# Mutating a nanobody against a bacterial DUF86 protein

The target was a bacterial DUF86 domain-containing protein. The nanobody's site on it combined helical surfaces, neighbouring loops and the C-terminal tail.

Target sequence: MPPDRKDAARLWDMLDSARTILKYTSGYSYENFLADRKTRDAVERNLEIIGEAARCVSEQTRMLHPGIPWKSIIGLRNILTHDYGGISPEIVWSVVEMKLRPLIRELEGMGLEDHPQSK

Starting nanobody: EVQLVESGGGVVQPGRSLRLSCAASGFEFSNGKYHWVRQAPGKGLEWIGYINQDGTVKYNPSLKSLVTISRDDSTNTLYLQMNSLRAEDTAIYYCAKEVVYRSKDGEYHIRVYWGKGTLVTVSS

Modelled complex:
Amino acid sequence: MPPDRKDAARLWDMLDSARTILKYTSGYSYENFLADRKTRDAVERNLEIIGEAARCVSEQTRMLHPGIPWKSIIGLRNILTHDYGGISPEIVWSVVEMKLRPLIRELEGMGLEDHPQSK
Amino acid sequence: EVQLVESGGGVVQPGRSLRLSCAASGFEFSNGKYHWVRQAPGKGLEWIGYINQDGTVKYNPSLKSLVTISRDDSTNTLYLQMNSLRAEDTAIYYCAKEVVYRSKDGEYHIRVYWGKGTLVTVSS
């Protein structure tokens, strides 16, 4: 089965959005995060981008990279919503603290960091 | 053009060990990531593991105790060692080379080159 030509772009979107979240929350405590609605909105938007991009990555690419928790990432919107109408800042913060750095490491291990491999 | 040819398959009895080979040619063997994947009859593809350019290996956790992946850059060959084979290990075994590169535009591209597979039948 030939690879989907857009997989690399979708993986890059995941990496870029994850890095952006870490940049926006650099040096934050949970208290800072809870008090900063603008940053919370930006983080939530980028988590949605990550989930949508992951959903569009081909099954072949997902199968070759099972160290990435595809099911959890694709379901990010459901994880973020505590009662279908609200987003729990505690759950969002837990994702920021616990899940993004491992994801970034997996994506960089695929060769998506800025290490030159151009042809 | 990258070409991958698996060999070493055949009929083996349960409990035996088997080593599969994947000969790579037509491009730089040492760059990229090499995967082993299998497909049992009537089933989907199952990832076994990969080996990186630097020799780092990752395994499917459900197979980790049964398999070893290695590479020999002097012969451009990948190996899959399988131990204590069972009937459920009957499958076509593929190697695949994955290359990720960035074009001048800054866009990333993924290419996956597949071998044709080698059949392993575990039967008493």
């Amino acid at each position: 089965m030939p690879p989907d030509r857009k997989d690399a772009a979708r993986l890059w979107d995941m990496l870029d959005s994850a890095r952006t979240i870490l940049k926006y929350t650099s040096g934050y405590s949970y208290e800072n995060f809870l008090a900063d609605r603008k940053t919370r909105d930006a983080v939530e938007r980028n988590l949605e981008i990550i989930g949508e991009a992951a959903r569009c990555v081909s099954e072949q690419t997902r199968m070759l990279h099972p160290g990435i928790p595809w099911k959890s990432i694709i379901g990010l919107r459901n994880i973020l919503t505590h009662d279908y109408g609200g987003i729990s800042p505690e759950i969002v913060w837990s994702v920021v603290e616990m899940k993004l750095r491992p994801l970034i490491r997996e994506l960089e291990g695929m060769g998506l960091e800025d290490h030159p491999q151009s042809k | 053009e990258v070409q991958l040819v698996e060999s070493g398959g055949g009929v083996v009895q349960p409990g035996r060990s088997l080593r599969l080979s994947c000969a790579a040619s037509g491009f730089e063997f040492s760059n990229g990531k090499y995967h082993w994947v299998r497909q049992a009859p009537g089933k989907g593809l199952e990832w076994i593991g990969y080996i990186n350019q630097d020799g780092t290996v990752k395994y499917n956790p459900s197979l980790k105790s049964l398999v070893t992946i290695s590479r020999d850059d002097s012969t451009n060959t990948l190996y899959l060692q399988m131990n204590s084979l069972r009937a459920e290990d009957t499958a076509i075994y593929y190697c695949a080379k994955e290359v990720v590169y960035r074009s001048k535009d800054g866009e990333y591209h993924i290419r996956v080159y597949w071998g044709k597979g080698t059949l392993v039948t575990v039967s008493s």

All structures and effects on binding came from computational prediction, and none was measured. Numbering runs sequentially along each chain, without an antibody scheme. Every mutation was in the nanobody, and target residues are marked as such.

## Y113L

Y113, in CDR3, had no consistent contact with the target. With leucine there, predicted binding was weaker than for the starting design, which remained the current lead. The mutant could not be placed reliably, and no lost contact explained why.

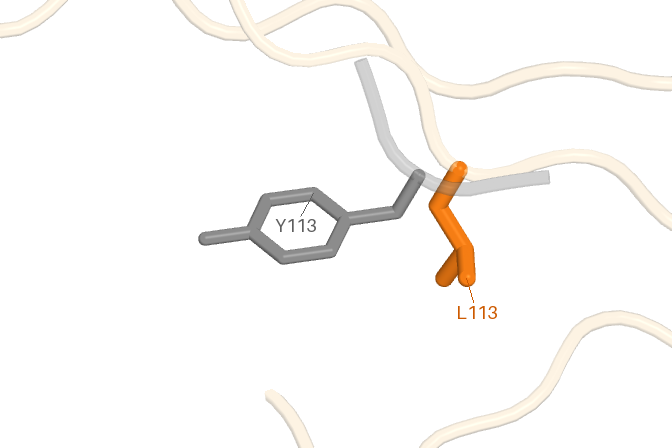
Y113L, with the old side chain gray and the new one orange; target residues, blue in close-ups, are too distant to appear here. Each close-up shows one of several predicted models, with close polar atoms joined by dashes; the text goes by what most predictions agree on, which may be fewer bonds.

## K58N

K58, in CDR2, formed a salt bridge with target E106. Predicted affinity decreased sharply with asparagine. The binding geometry became uncertain, plausibly because a shorter, neutral amide could not replace the charge pair.

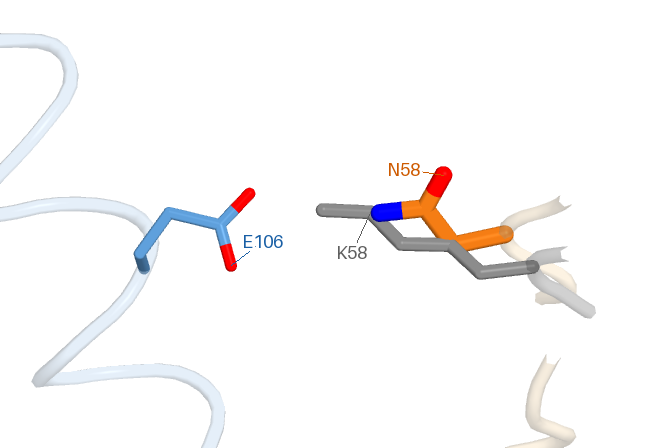
K58N beside target E106.

## H35V

H35, in CDR1, rested against target L64. Valine was predicted to be very damaging, and no convincing complex emerged. Its small, branched side chain may have lacked the reach of the histidine ring.

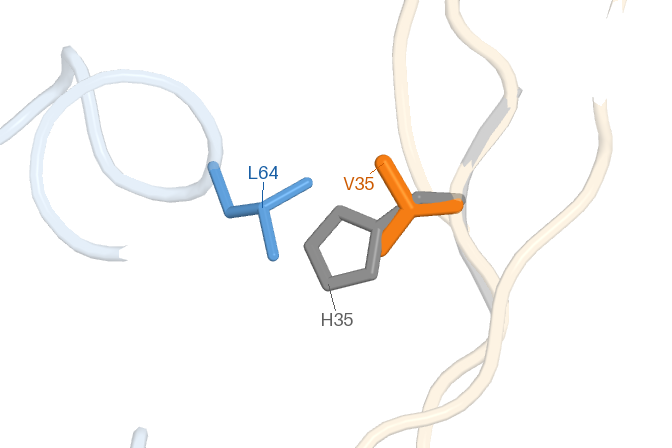
H35V laid onto the earlier design's pose, with target L64.

## E98S+Y101L

In CDR3, E98 lay against target H65 and hydrogen-bonded to it, while Y101 had no regular partner. The modelled interaction got much weaker, leaving the nanobody's placement unclear. Serine was probably too short to keep the hydrogen bond, though neither mutation was tried alone.

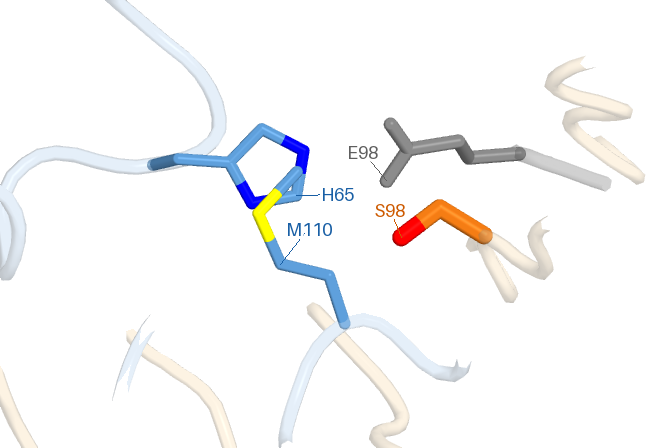
E98S with target H65 and M110.

## K58R+V100K+Y101D

K58 paired with target E106. In CDR3, V100 grazed target M110, G111 and L112, and Y101 made no lasting contact. This mutant was predicted to bind far worse and gave no dependable geometry. Arginine kept the charge at 58, so its different shape or the new CDR3 charges could have been responsible.

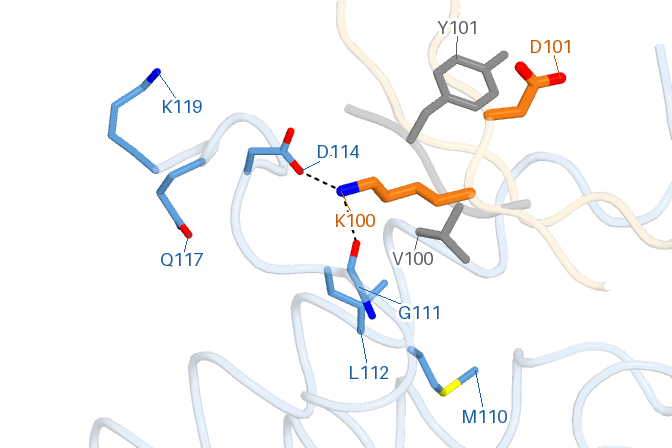
V100K and Y101D with target M110, G111, L112, D114, Q117 and K119.

## E98L+R102L+Y108K

Within CDR3, E98 hydrogen-bonded to target H65, R102 brushed target K119, and Y108 touched target L112 while hydrogen-bonding to the backbone of target E113. Predicted binding was much weaker, with no trustworthy arrangement to inspect. Leucine could not reproduce the E98 hydrogen bond, making that one likely contributor.

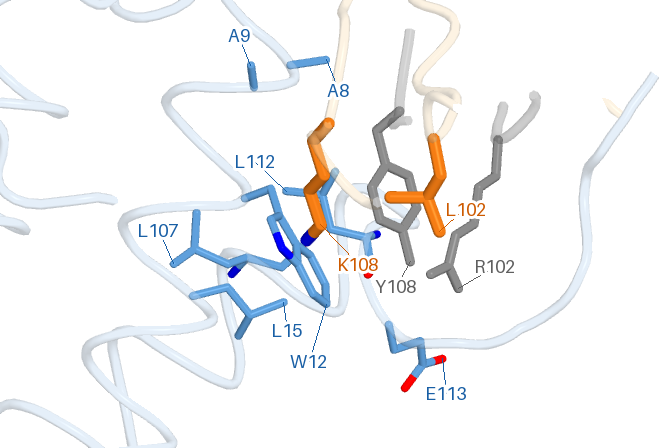
Y108K and R102L laid onto the earlier pose, near target residues including A8, W12, L112 and E113.

## I110F

I110, in CDR3, sat against target D7 and A8. Phenylalanine caused a large decrease in predicted affinity. The complex was poorly defined, but the rigid ring may have been too bulky to fit beside this helix.

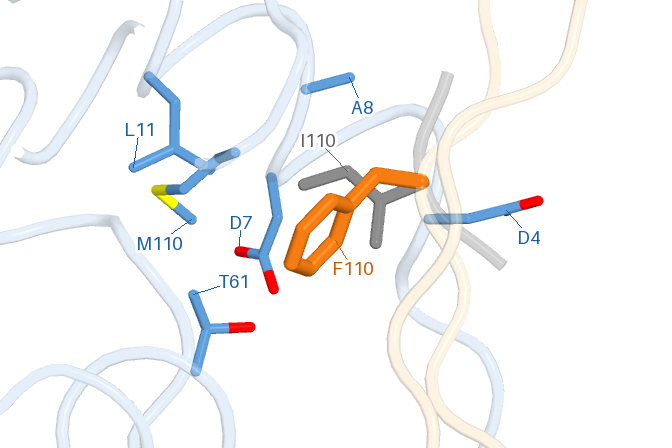
I110F with target D4, D7, A8, L11, T61 and M110.

## Y101E

Y101 had no stable partner on the target. Glutamate was predicted to be tolerated, with essentially no change, so the starting design stayed the current lead. E101 found no partner either, which probably explained the tolerance. V100 and Y108 gained contact with target H115, and R111 with target P3, without net benefit.

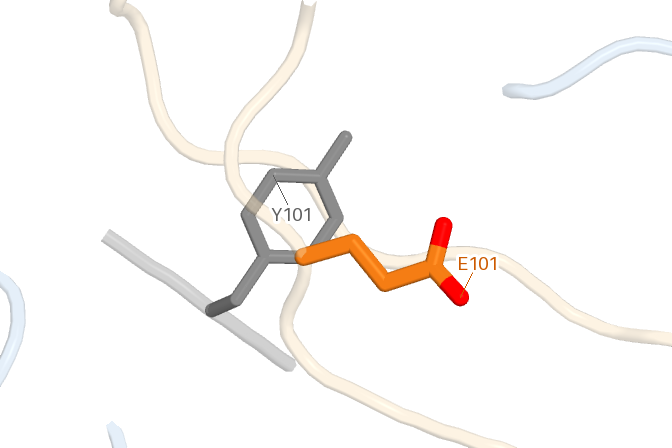
Y101E with the old binder laid onto the new pose and no target residue near enough to draw.

## K33V+Y108L

K33, in CDR1, touched target H65 and hydrogen-bonded to the backbone of target G109. Y108 engaged target L112 and the backbone of target E113. The pair was predicted to be advantageous and became the current lead.

V33 now met target M110, and L108 met target A8. Framework W47 gained a hydrogen bond to the backbone of target L64, while CDR2 Y50 touched target H65 and hydrogen-bonded to target E106. V37 lost its packing against target M63, as did W114 against target Q60. The smaller nonpolar side chains may have let the nanobody settle against hydrophobic patches, although their separate contributions were unresolved.

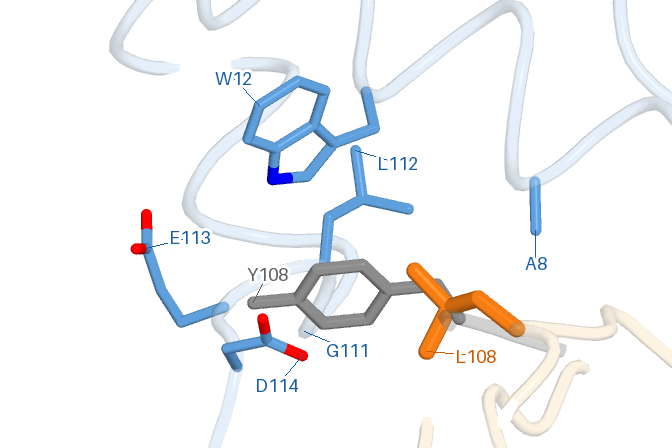
Y108L with target A8, W12 and G111 through D114.

## I110L

In the current lead, I110 still contacted target D7 and A8. With leucine, the modelled interaction got stronger, and the mutation was carried forward. L110 stayed against target A8 and formed a backbone-to-backbone hydrogen bond with target D4, while H109 reached target R5. Moving the branch away from the main chain probably allowed a closer approach without phenylalanine's bulk.

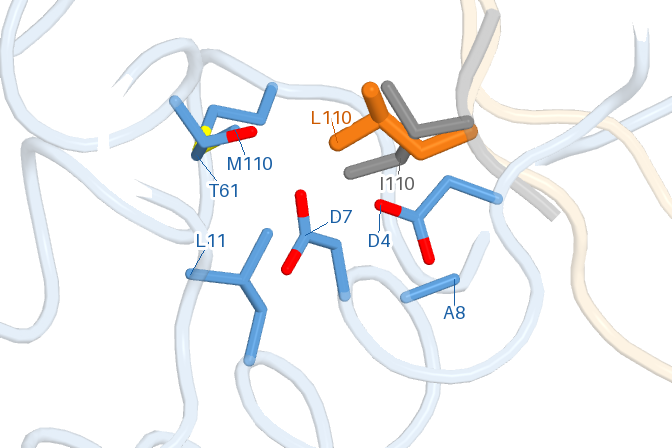
I110L with target D4, D7, A8, L11, T61 and M110.

## V100I+E107R+V112I

In CDR3, V100 touched target L112, E107 formed a salt bridge with target R5, and V112 lay against target Q60 and L64. The mutant was predicted to bind worse than the current lead.

I100 added target M110 and a backbone hydrogen bond to target H115, and I112 kept valine's partners. However, R107 sat near the positive target K6, H109 lost target R5, and L110 lost target D4 and A8. The charge reversal may have pushed this stretch away from the target's N-terminal region.

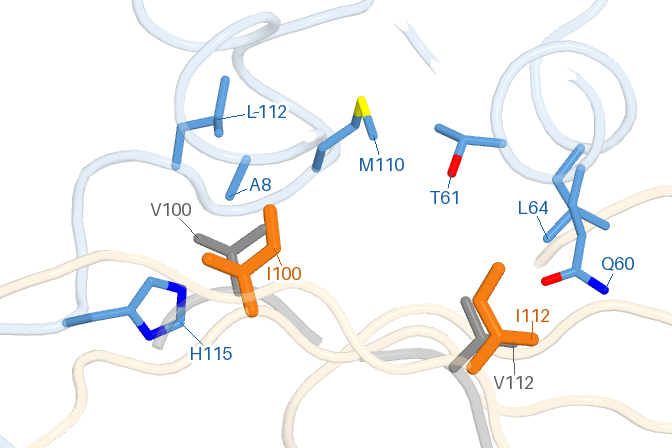
V100I and V112I with target residues including Q60, L64, M110, L112 and H115.

## R102Y

R102 now leaned on target H115 and shared a main-chain hydrogen bond with target S118. Predicted affinity decreased with tyrosine. Y102 touched target P116 instead, suggesting that the ring held the tail less effectively than flexible arginine.

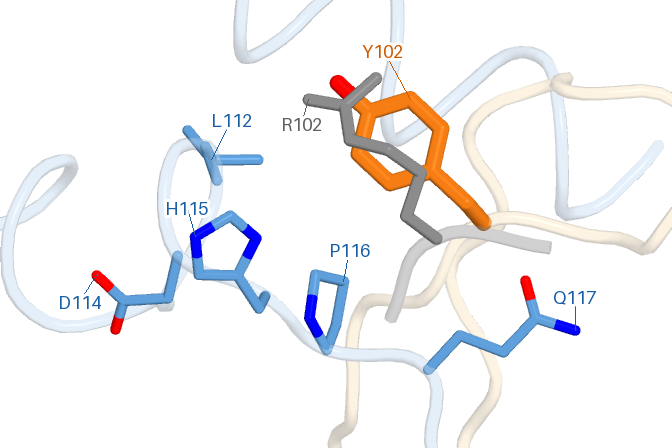
R102Y with target L112 and D114 through Q117.

## Q53K+R102Y

Q53, in CDR2, had no persistent contact, whereas R102 engaged target H115 and S118. Together, the mutations were predicted to be severely damaging. K53 found no partner, and Y102 touched target Q117. Y50 lost target E106, and L110 lost its hydrogen bond to target D4. On this background, lysine apparently unsettled the wider interface.

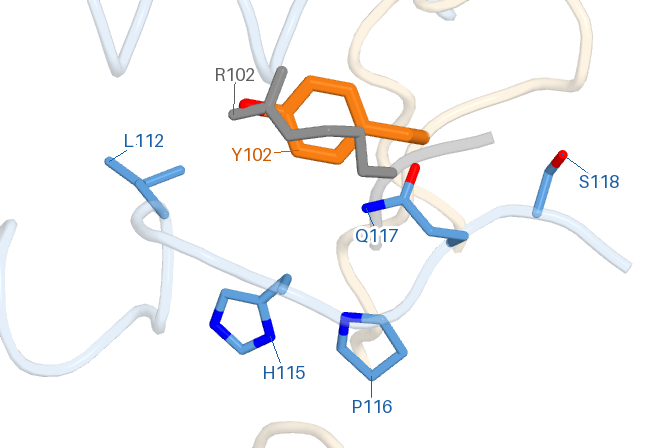
R102Y with target L112 and H115 through S118.

## Q53K+R102Y+H109S

Q53 was unengaged, R102 held the target's tail, and H109, in CDR3, touched target P3 and R5. Predicted binding was weaker than for the current lead. K53 formed a salt bridge with target D114 and Y102 met target H115, but S109 only skimmed target R5 and A8, and Y50 again lost target E106. Adding H109S softened the previous mutant's loss, perhaps by allowing a shift that brought lysine to its partner.

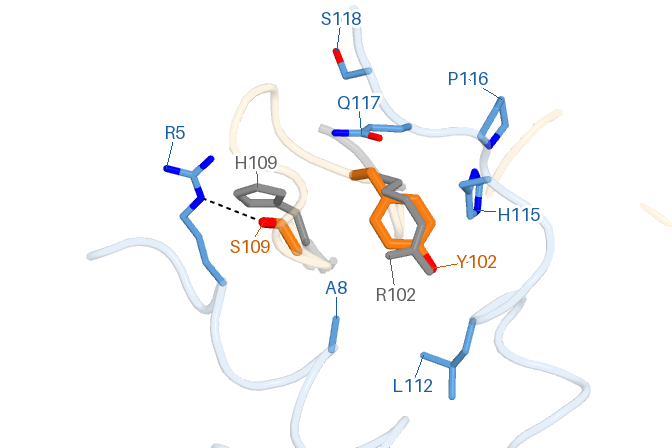
R102Y and H109S with target R5, A8, L112 and H115 through S118.

## Y34S+Q53K+V112I

Neither Y34, in CDR1, nor Q53 contacted the target consistently, while V112 touched target Q60 and L64. Predicted affinity increased, making this mutant the current lead.

K53 lay along target G109 and G111 and formed a salt bridge with target D114. S34 made no regular contact, and I112 kept the same partners. V33 and H35 gained target H65, and L108 gained target L112, although W114 lost its hydrogen bond to target Q60. The charge pair and added packing plausibly helped. Still, Q53K and V112I had both appeared in losing mutants and Y34S was never isolated, so no single mutation could take the credit.

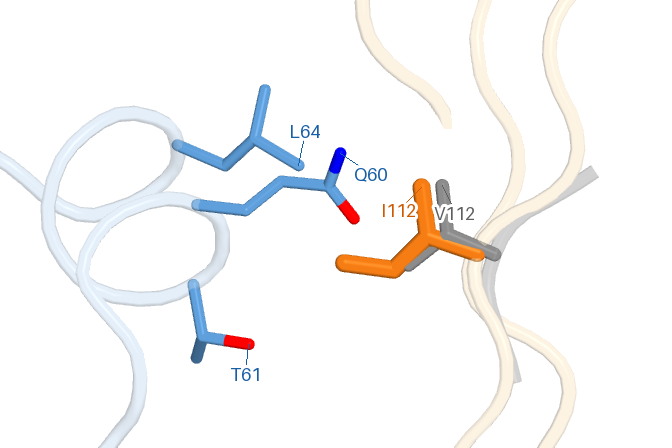
V112I with target Q60, T61 and L64.

## The resulting design

The best design carried K33V+Y34S+Q53K+Y108L+I110L+V112I. It was predicted to bind far better than the start, with a confidently modelled interface.

Final sequence: EVQLVESGGGVVQPGRSLRLSCAASGFEFSNGVSHWVRQAPGKGLEWIGYINKDGTVKYNPSLKSLVTISRDDSTNTLYLQMNSLRAEDTAIYYCAKEVVYRSKDGELHLRIYWGKGTLVTVSS

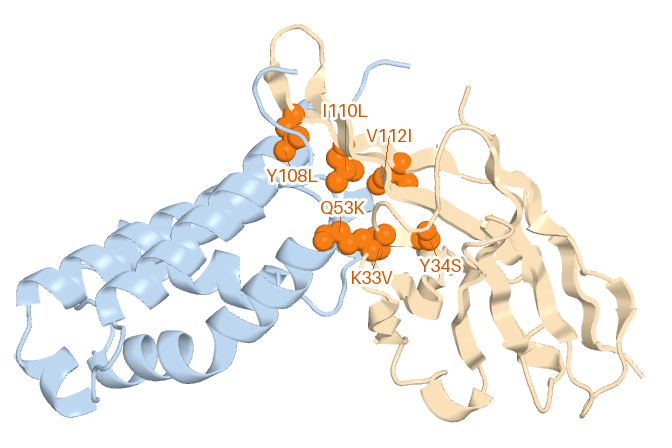
The final complex, with the target pale blue, the binder pale orange and side chains that differ from the start as orange spheres.

## What this target wants from a binder

The predictions favored nonpolar and aromatic cover for target M63, L64 and P66, supplied by binder L45, W47, I112 and W114. Around target H65, they favored a compact V33, the rings of H35 and Y50, and a hydrogen-bonding E98. Leucines at binder positions 108 and 110 suited the surface around target A8.

Along the target's tail, the preferred design used nonpolar V100, flexible R102 and positive K53. That lysine paired with target D114 only in some combinations.

The predictions argued against phenylalanine at binder position 110, tyrosine at 102, valine at 35 and leucine at 113. They also disfavored asparagine at 58, although K58 was not among the final contacts. Replacing E98 or reversing the charge of E107 looked risky too, with the caveat that both were tried only alongside other mutations.